The target is a tail assembly chaperone, a type of protein that helps bacteriophages build their tails.

Target sequence: MATINVYKTITGSLVFVVGELREDAPIVGVSLREGATEADAIAEIRQNIENLGGLFFLLQGGSLNLAKLQEHEPVLVTSFEAEDVDASDFEASRADEEEAGE

The binding site is largely helical, with a patch of leucines flanked by acidic side chains. The design is a 93-residue minibinder.

Starting sequence: SYLERVFRTLEELLRAVVRGRAKRKEAIRKIARIVYRLYRRFSGEELEDALEVVKSVAIVIVGTFRNGGKADLEAVRRVMRRLKRAKAIAARQ

Predicted complex (target, then binder):
Amino acid sequence: MATINVYKTITGSLVFVVGELREDAPIVGVSLREGATEADAIAEIRQNIENLGGLFFLLQGGSLNLAKLQEHEPVLVTSFEAEDVDASDFEASRADEEEAGE
Amino acid sequence: SYLERVFRTLEELLRAVVRGRAKRKEAIRKIARIVYRLYRRFSGEELEDALEVVKSVAIVIVGTFRNGGKADLEAVRRVMRRLKRAKAIAARQ
């Protein structure tokens, strides 16, 4: 279980952060589509997290560049708990990424 | 091809989960390794297409664990067909 903290930037984008704002925290950034509300976008992302757990952040997201996010003056707008997100979901061996002979 | 081998690994994992022979943390870790390998090897549309296949299978795997290890066999059959098609396409590369 992990807390998902949702930030809104001055450009109107939403950033879903696993845990505290820190360098390399798992995130997903979302721009609001025309006609979509902030509440609808949050509900959609919560559903994706429910369906995929922490893999949602691996498949759709990236790692937080803290300085870059802070340039956009993020404001926390809500938080929720995600039962199927676990810190171990983001641990991958660096050795698995460096295949010999390729 | 490399991509065909990746999809074969994913198929084997799905089978292990359905048969009750994989633990949640183990399955998640294996999927994460697949995703990182795809990120390192592929880009653009090819990467996006591959990740959509992984995503569809991951939904079934996570859903199986959420359902006490009891797989939705209809969903499994659907993603197995998708995997077979993806492997066939990858084999031509």

At the start, binder helices 2 and 3 cover target L52, L55, L58 and L59, while binder K25, R33 and R37 form salt bridges with target D86, D96 and E99, respectively. All structures and binding effects here come from computation, not from measurement. Every edit is made in the binder, and each mutant is compared with the reference, the best design up to that point.

## Mutant 1: R82L

Q: What happens when R82L replaces an arginine in helix 4 with leucine?

A: The mutant ranks higher, and R82L is carried forward. Neither side chain has a lasting contact with the target, and elsewhere binder V54 loses its packing against target L59. The contacts do not explain the gain.

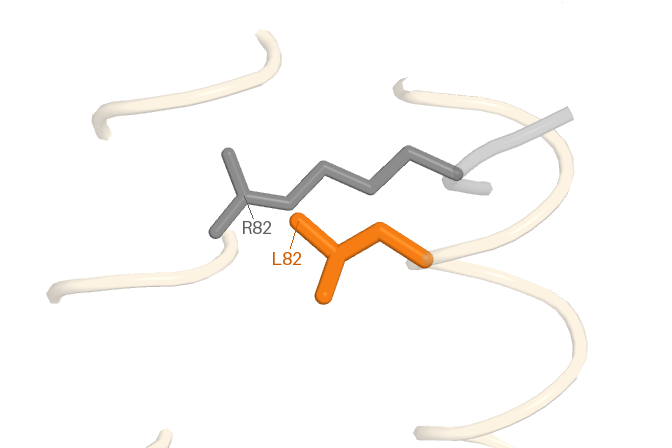
R82L is shown with the old side chain in gray and the new one in orange; target residues, blue in close-ups, are too distant to appear here. The close-ups each come from a single predicted structure, whose polar contacts are dashed; the text counts only contacts that most of the models share.

## Mutant 2: I59Y

Q: How does I59Y, an aromatic substitution in helix 3, fare?

A: Predicted affinity decreases sharply, so the reference keeps I59. Tyrosine rests against target L52 as isoleucine does, but binder R66 no longer lies against target E50. The larger ring may disturb the neighboring interface.

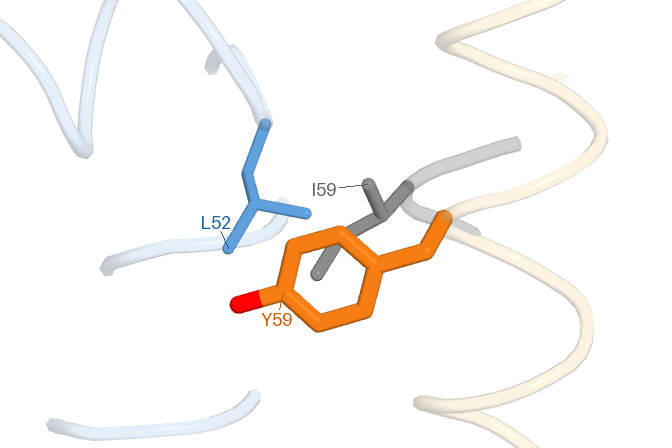
I59Y is shown beside target L52.

## Mutant 3: L51F

Q: What does L51F, from leucine to phenylalanine in helix 3, do?

A: It is predicted to strengthen binding and joins R82L in the reference. Leucine only grazes target L59, whereas phenylalanine sits firmly against it. The broader nonpolar surface probably covers that leucine better, outweighing the loss of packing between binder Y36 and target L58.

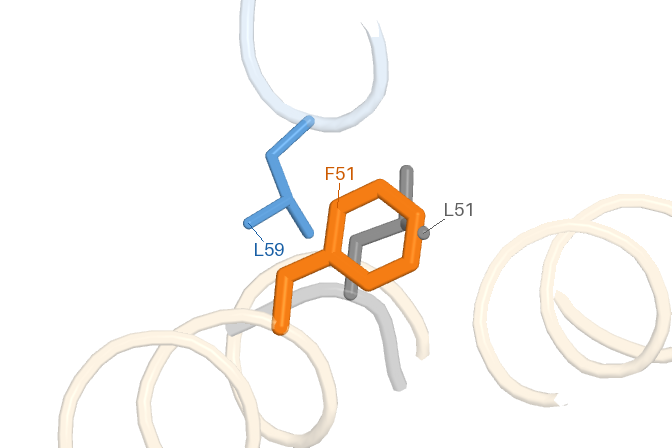
L51F is shown beside target L59.

## Mutant 4: R24Y

Q: What follows when R24Y exchanges arginine for tyrosine in helix 2?

A: The mutant ranks far lower and is set aside. Binder R24 hydrogen-bonds to the backbone of target D84. The mutant cannot be placed reliably on the target, so its contacts are unknown, but tyrosine plausibly lacks the flexibility and positive charge that suit this acidic region.

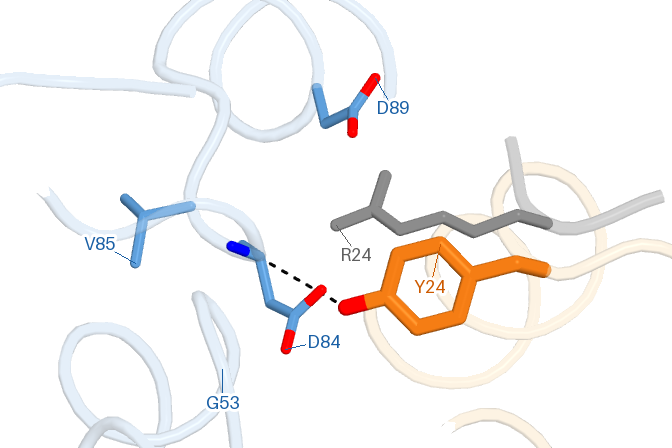
R24Y is shown with target G53, D84, V85 and D89.

## Mutant 5: F42Y and I59Y

Q: How does F42Y in a loop fare together with I59Y in helix 3?

A: The pair is predicted to be strongly deleterious, and neither edit is kept. In the reference, binder F42 has no consistent target partner, while I59 lies against target N51 and L52. The mutant's binding geometry is uncertain. I59Y is the likelier cause, given its earlier result alone, but the effect of F42Y is not isolated.

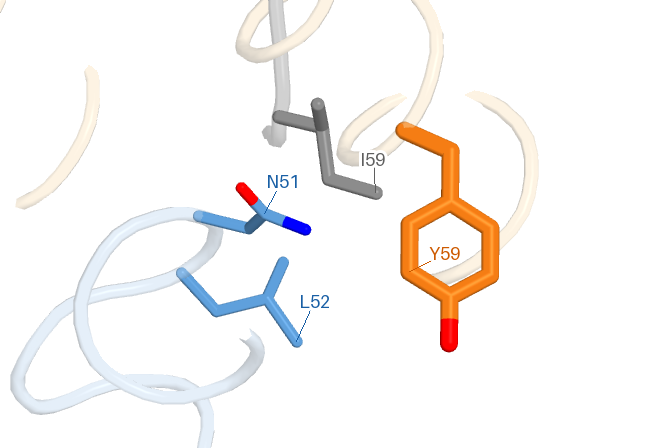
I59Y is shown with target N51 and L52.

## Mutant 6: R40H

Q: What is the effect of R40H, which puts histidine in helix 2?

A: It is predicted to weaken binding greatly, so R40 stays. The arginine only brushes target E97, and histidine makes no persistent contact. So small a contact change hardly explains the drop, though losing positive charge near an acidic surface may contribute.

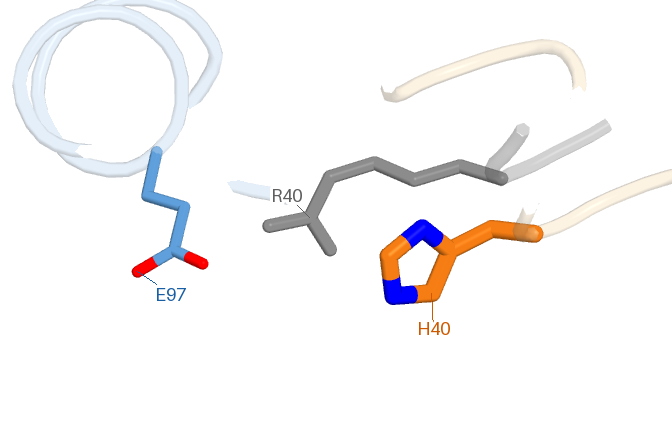
R40H is shown beside target E97.

## Mutant 7: A32L

Q: What happens when A32L enlarges a nonpolar side chain in helix 2?

A: Predicted affinity decreases steeply, and the reference is unchanged. Binder A32 lightly touches target L55, L58, A92 and D96, while the leucine mutant has no dependable modelled arrangement. With target residues close around it, alanine probably occupies a space too tight for leucine.

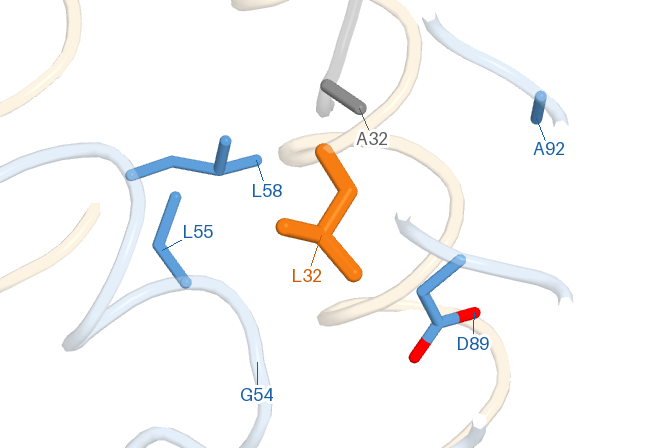
A32L is shown among target G54, L55, L58, D89 and A92.

## Mutant 8: V62Y

Q: How does the design respond to V62Y in helix 3?

A: It ranks far lower, so V62 is retained. Valine rests on target L52. Tyrosine keeps that contact, hydrogen-bonds to the same residue's backbone and reaches target G53 and L55. Binder R24 also gains packing and a salt bridge with target D84, but binder I28 loses its hold on target L55. The ring may displace a better nonpolar fit, a reminder that added contacts need not improve a design.

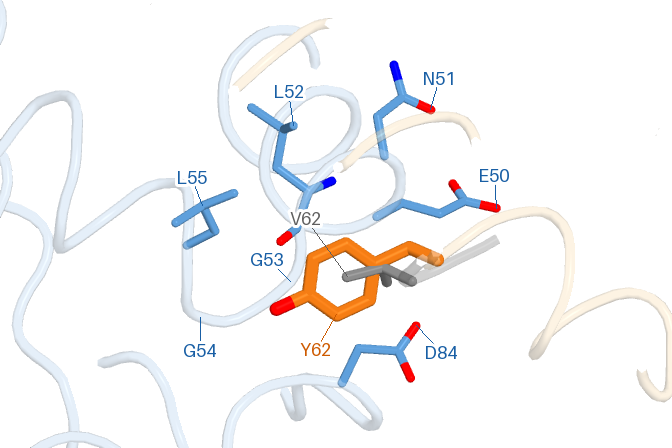
V62Y is shown with target E50, N51, L52, G53, G54, L55 and D84.

## Mutant 9: R66F

Q: What does R66F, from arginine to phenylalanine in helix 3, do?

A: The edit is predicted to be highly deleterious and is dropped. Binder R66 lies along target E50 and forms salt bridges with target E50 and D84. No trustworthy placement emerges for the mutant, but phenylalanine cannot pair with those charges, which likely explains the loss.

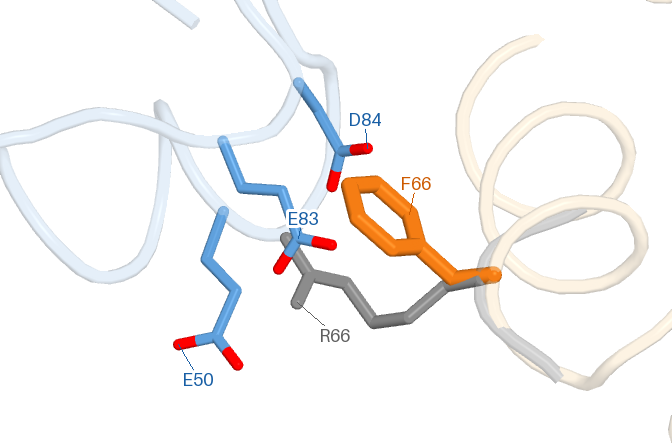
R66F is overlaid on the earlier design's pose, with target E50, E83 and D84.

## Mutant 10: K55V

Q: What comes of K55V, a shorter, uncharged side chain in helix 3?

A: Binding is predicted to weaken considerably, and K55 remains. Lysine leans on target L52, whereas valine meets target L59 instead. The hydrocarbon stem of lysine can serve as a packing surface, and its reach or its charge may be what valine lacks.

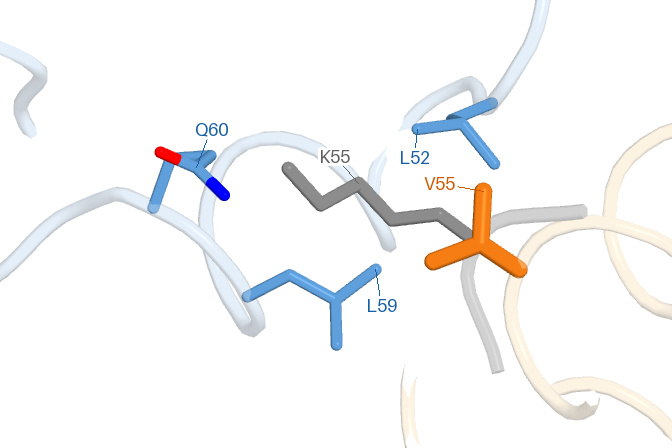
K55V is shown with target L52, L59 and Q60.

## Mutant 11: I28L

Q: How does I28L, an exchange of isomers in helix 2, compare?

A: It ranks far below the reference and is not kept. Isoleucine nestles against target L55 and D89, while leucine only skims target L55. Size and hydrophobicity are nearly identical, so the position of the branch probably matters.

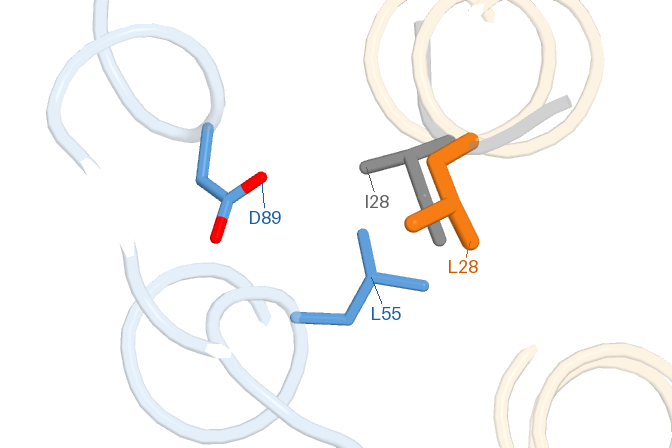
I28L is shown with target L55 and D89.

## Mutant 12: I28V

Q: What about I28V at the same position?

A: This edit is predicted to be roughly neutral, and the reference keeps I28. Valine preserves the packing against target L55 and D89. Like isoleucine, and unlike leucine, it branches at the beta carbon, suggesting that bulk close to the backbone is what fits here.

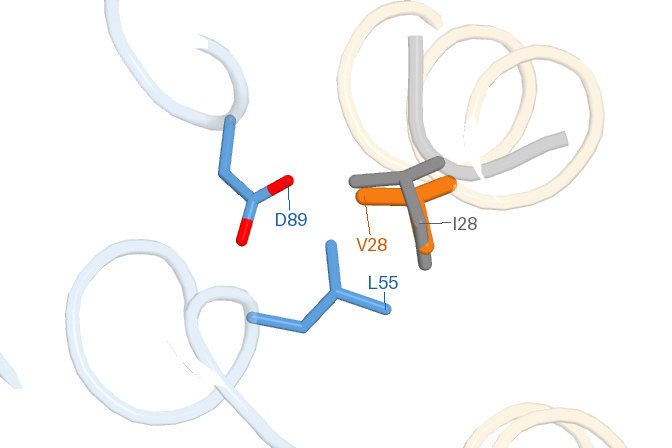
I28V is shown with target L55 and D89.

## Mutant 13: F51D

Q: What happens when F51D places aspartate in helix 3?

A: Predicted affinity decreases greatly, so F51 stays. The phenylalanine covers target L59, and how the aspartate mutant would sit is unresolved. A short, negative side chain is presumably a poor partner for leucine, especially on an acidic target.

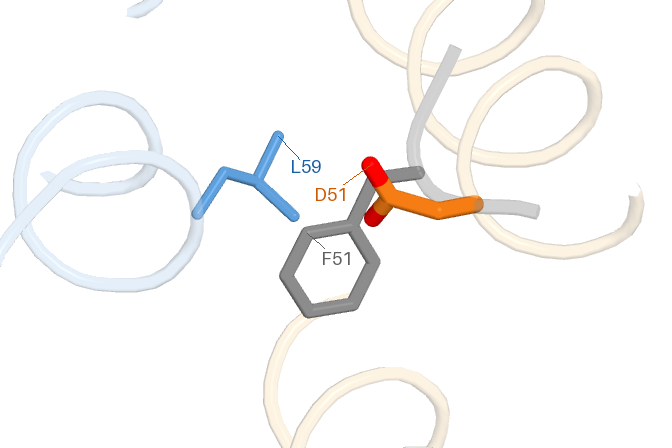
F51D is shown beside target L59.

## Mutant 14: K55M

Q: How does K55M, from lysine to methionine in helix 3, fare?

A: The mutant ranks much lower and is discarded. Binder K55 contacts target L52, but the mutant's contacts cannot be assigned with confidence. Methionine is nearly as long as lysine, so this result and K55V together suggest that positive charge matters, even without a modelled salt bridge.

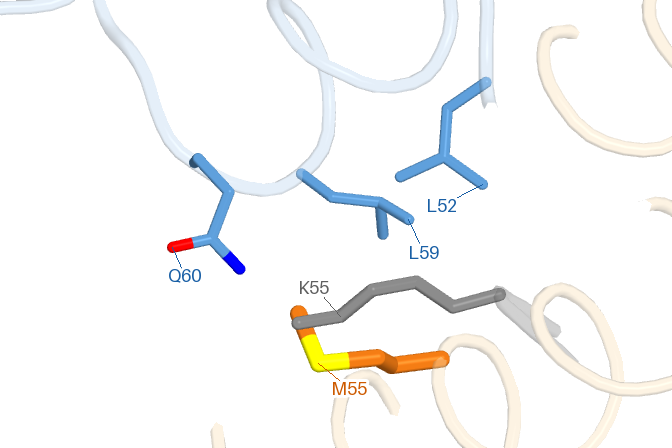
K55M is shown with target L52, L59 and Q60.

## Mutant 15: F51Y

Q: What is the effect of F51Y, which adds a hydroxyl to this helix 3 ring?

A: It is predicted to weaken binding severely, and the reference holds. Phenylalanine fits against target L59, whereas the tyrosine mutant has no reliable docked position. The hydroxyl may be crowded or costly to bury. Among the side chains tried here, a fully nonpolar ring seems best suited.

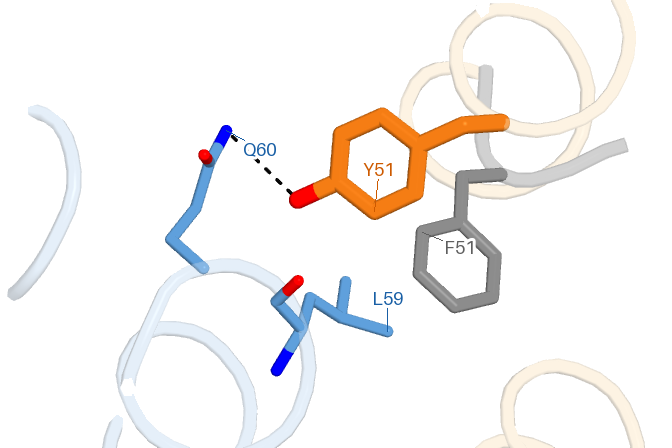
F51Y is shown with target L59 and Q60.

## Mutant 16: I28K and R66H

Q: What results from combining I28K in helix 2 with R66H in helix 3?

A: The combination ranks lower and is not carried forward. Binder K28 trades isoleucine's packing against target L55 and D89 for salt bridges with target D86 and D89 and a hydrogen bond to the backbone of target D84. Binder H66 hydrogen-bonds to target D84 but gives up arginine's salt bridges and its packing against target E50.

Elsewhere, binder R24 switches from a backbone hydrogen bond to a salt bridge with target D84, and binder Y36 regains target L58. The new interactions apparently do not repay the losses, although neither edit can be blamed separately.

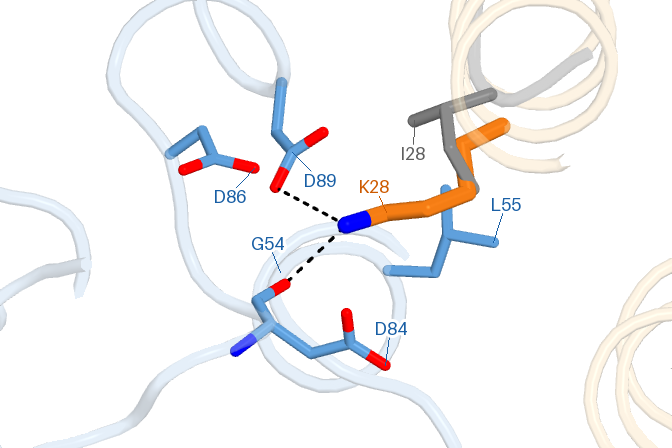
I28K is shown with target G54, L55, D84, D86 and D89.

## Mutant 17: Y36Q

Q: What does Y36Q, from tyrosine to glutamine in helix 2, do?

A: Predicted affinity decreases, so Y36 is retained. Tyrosine presses against target S93, which glutamine scarcely reaches. The flat ring probably offers a better packing surface than the flexible amide side chain.

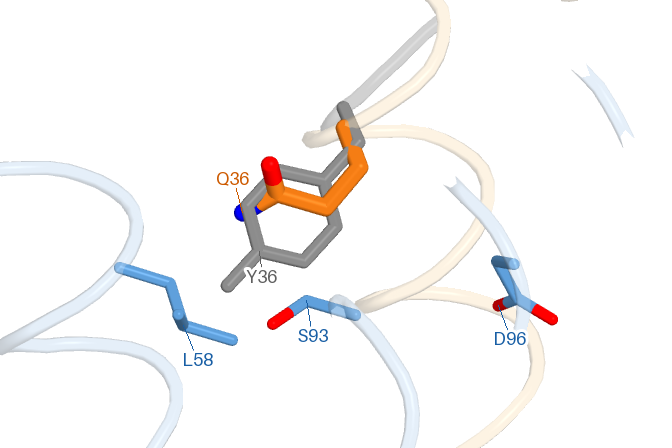
Y36Q is shown with target L58, S93 and D96.

## Mutant 18: Y39R and V76A

Q: How does Y39R in helix 2 fare together with V76A in helix 4?

A: The pair is predicted to be beneficial, and both edits enter the reference. Binder Y39, which initially hydrogen-bonds to the backbone of target L58, has no stable target contact by this stage. Arginine hydrogen-bonds to the backbones of target L58 and L59, near a helix end where free carbonyls suit a positive donor. Binder position 76 has no lasting target contact as valine or alanine. The contacts point to Y39R, but a contribution from V76A cannot be excluded.

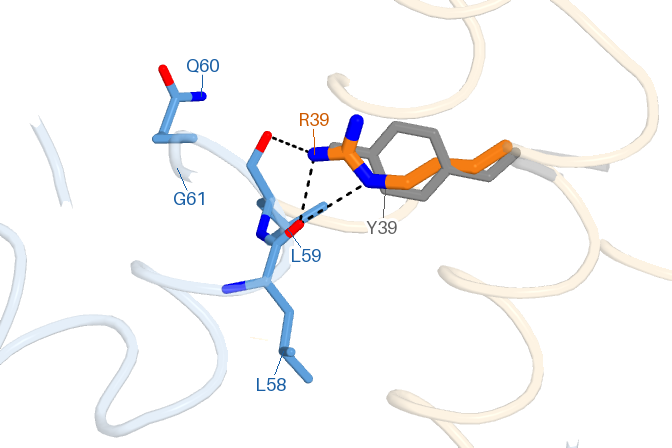
Y39R is shown with target L58, L59, Q60 and G61.

## The final design

The best design overall is mutant 18, carrying Y39R, L51F, V76A and R82L. It ranks far higher than the start, and its interface is predicted with confidence.

Final sequence: SYLERVFRTLEELLRAVVRGRAKRKEAIRKIARIVYRLRRRFSGEELEDAFEVVKSVAIVIVGTFRNGGKADLEAARRVMRLLKRAKAIAARQ

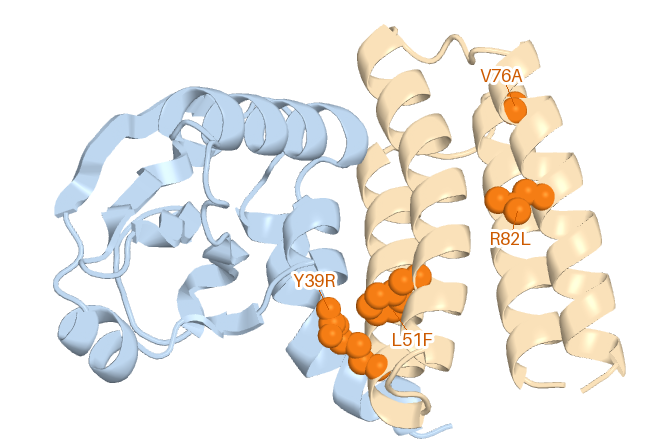
The final complex is shown with the target in pale blue, the binder in pale orange and the side chains that differ from the start as orange spheres.

## What this target wants

The predictions favor a closely fitted nonpolar center. Binder I28 and I31 cover target L55; binder V35, F51 and V54 gather around target L59; and binder I59 and V62 meet target N51 and L52. In the binder, position 28 does best with beta-branched isoleucine or valine, position 51 with phenylalanine, and position 32 with small alanine.

Around that center, they favor long, positive side chains. Binder R24 engages target D84 and D89, binder R33 pairs with target D96, and binder R66 bridges target E50 and D84. Binder R40 and K55 also outrank their replacements. Binder Y36 supplies a ring and a hydrogen bond at target E97, and binder R39, tested only alongside V76A, reaches the backbone of target L58 and L59.

The binder changes they disfavor are tyrosine at 59 or 62, leucine at 28 or 32, aspartate or tyrosine at 51, glutamine at 36, and loss of the positive side chain at 24, 40, 55 or 66.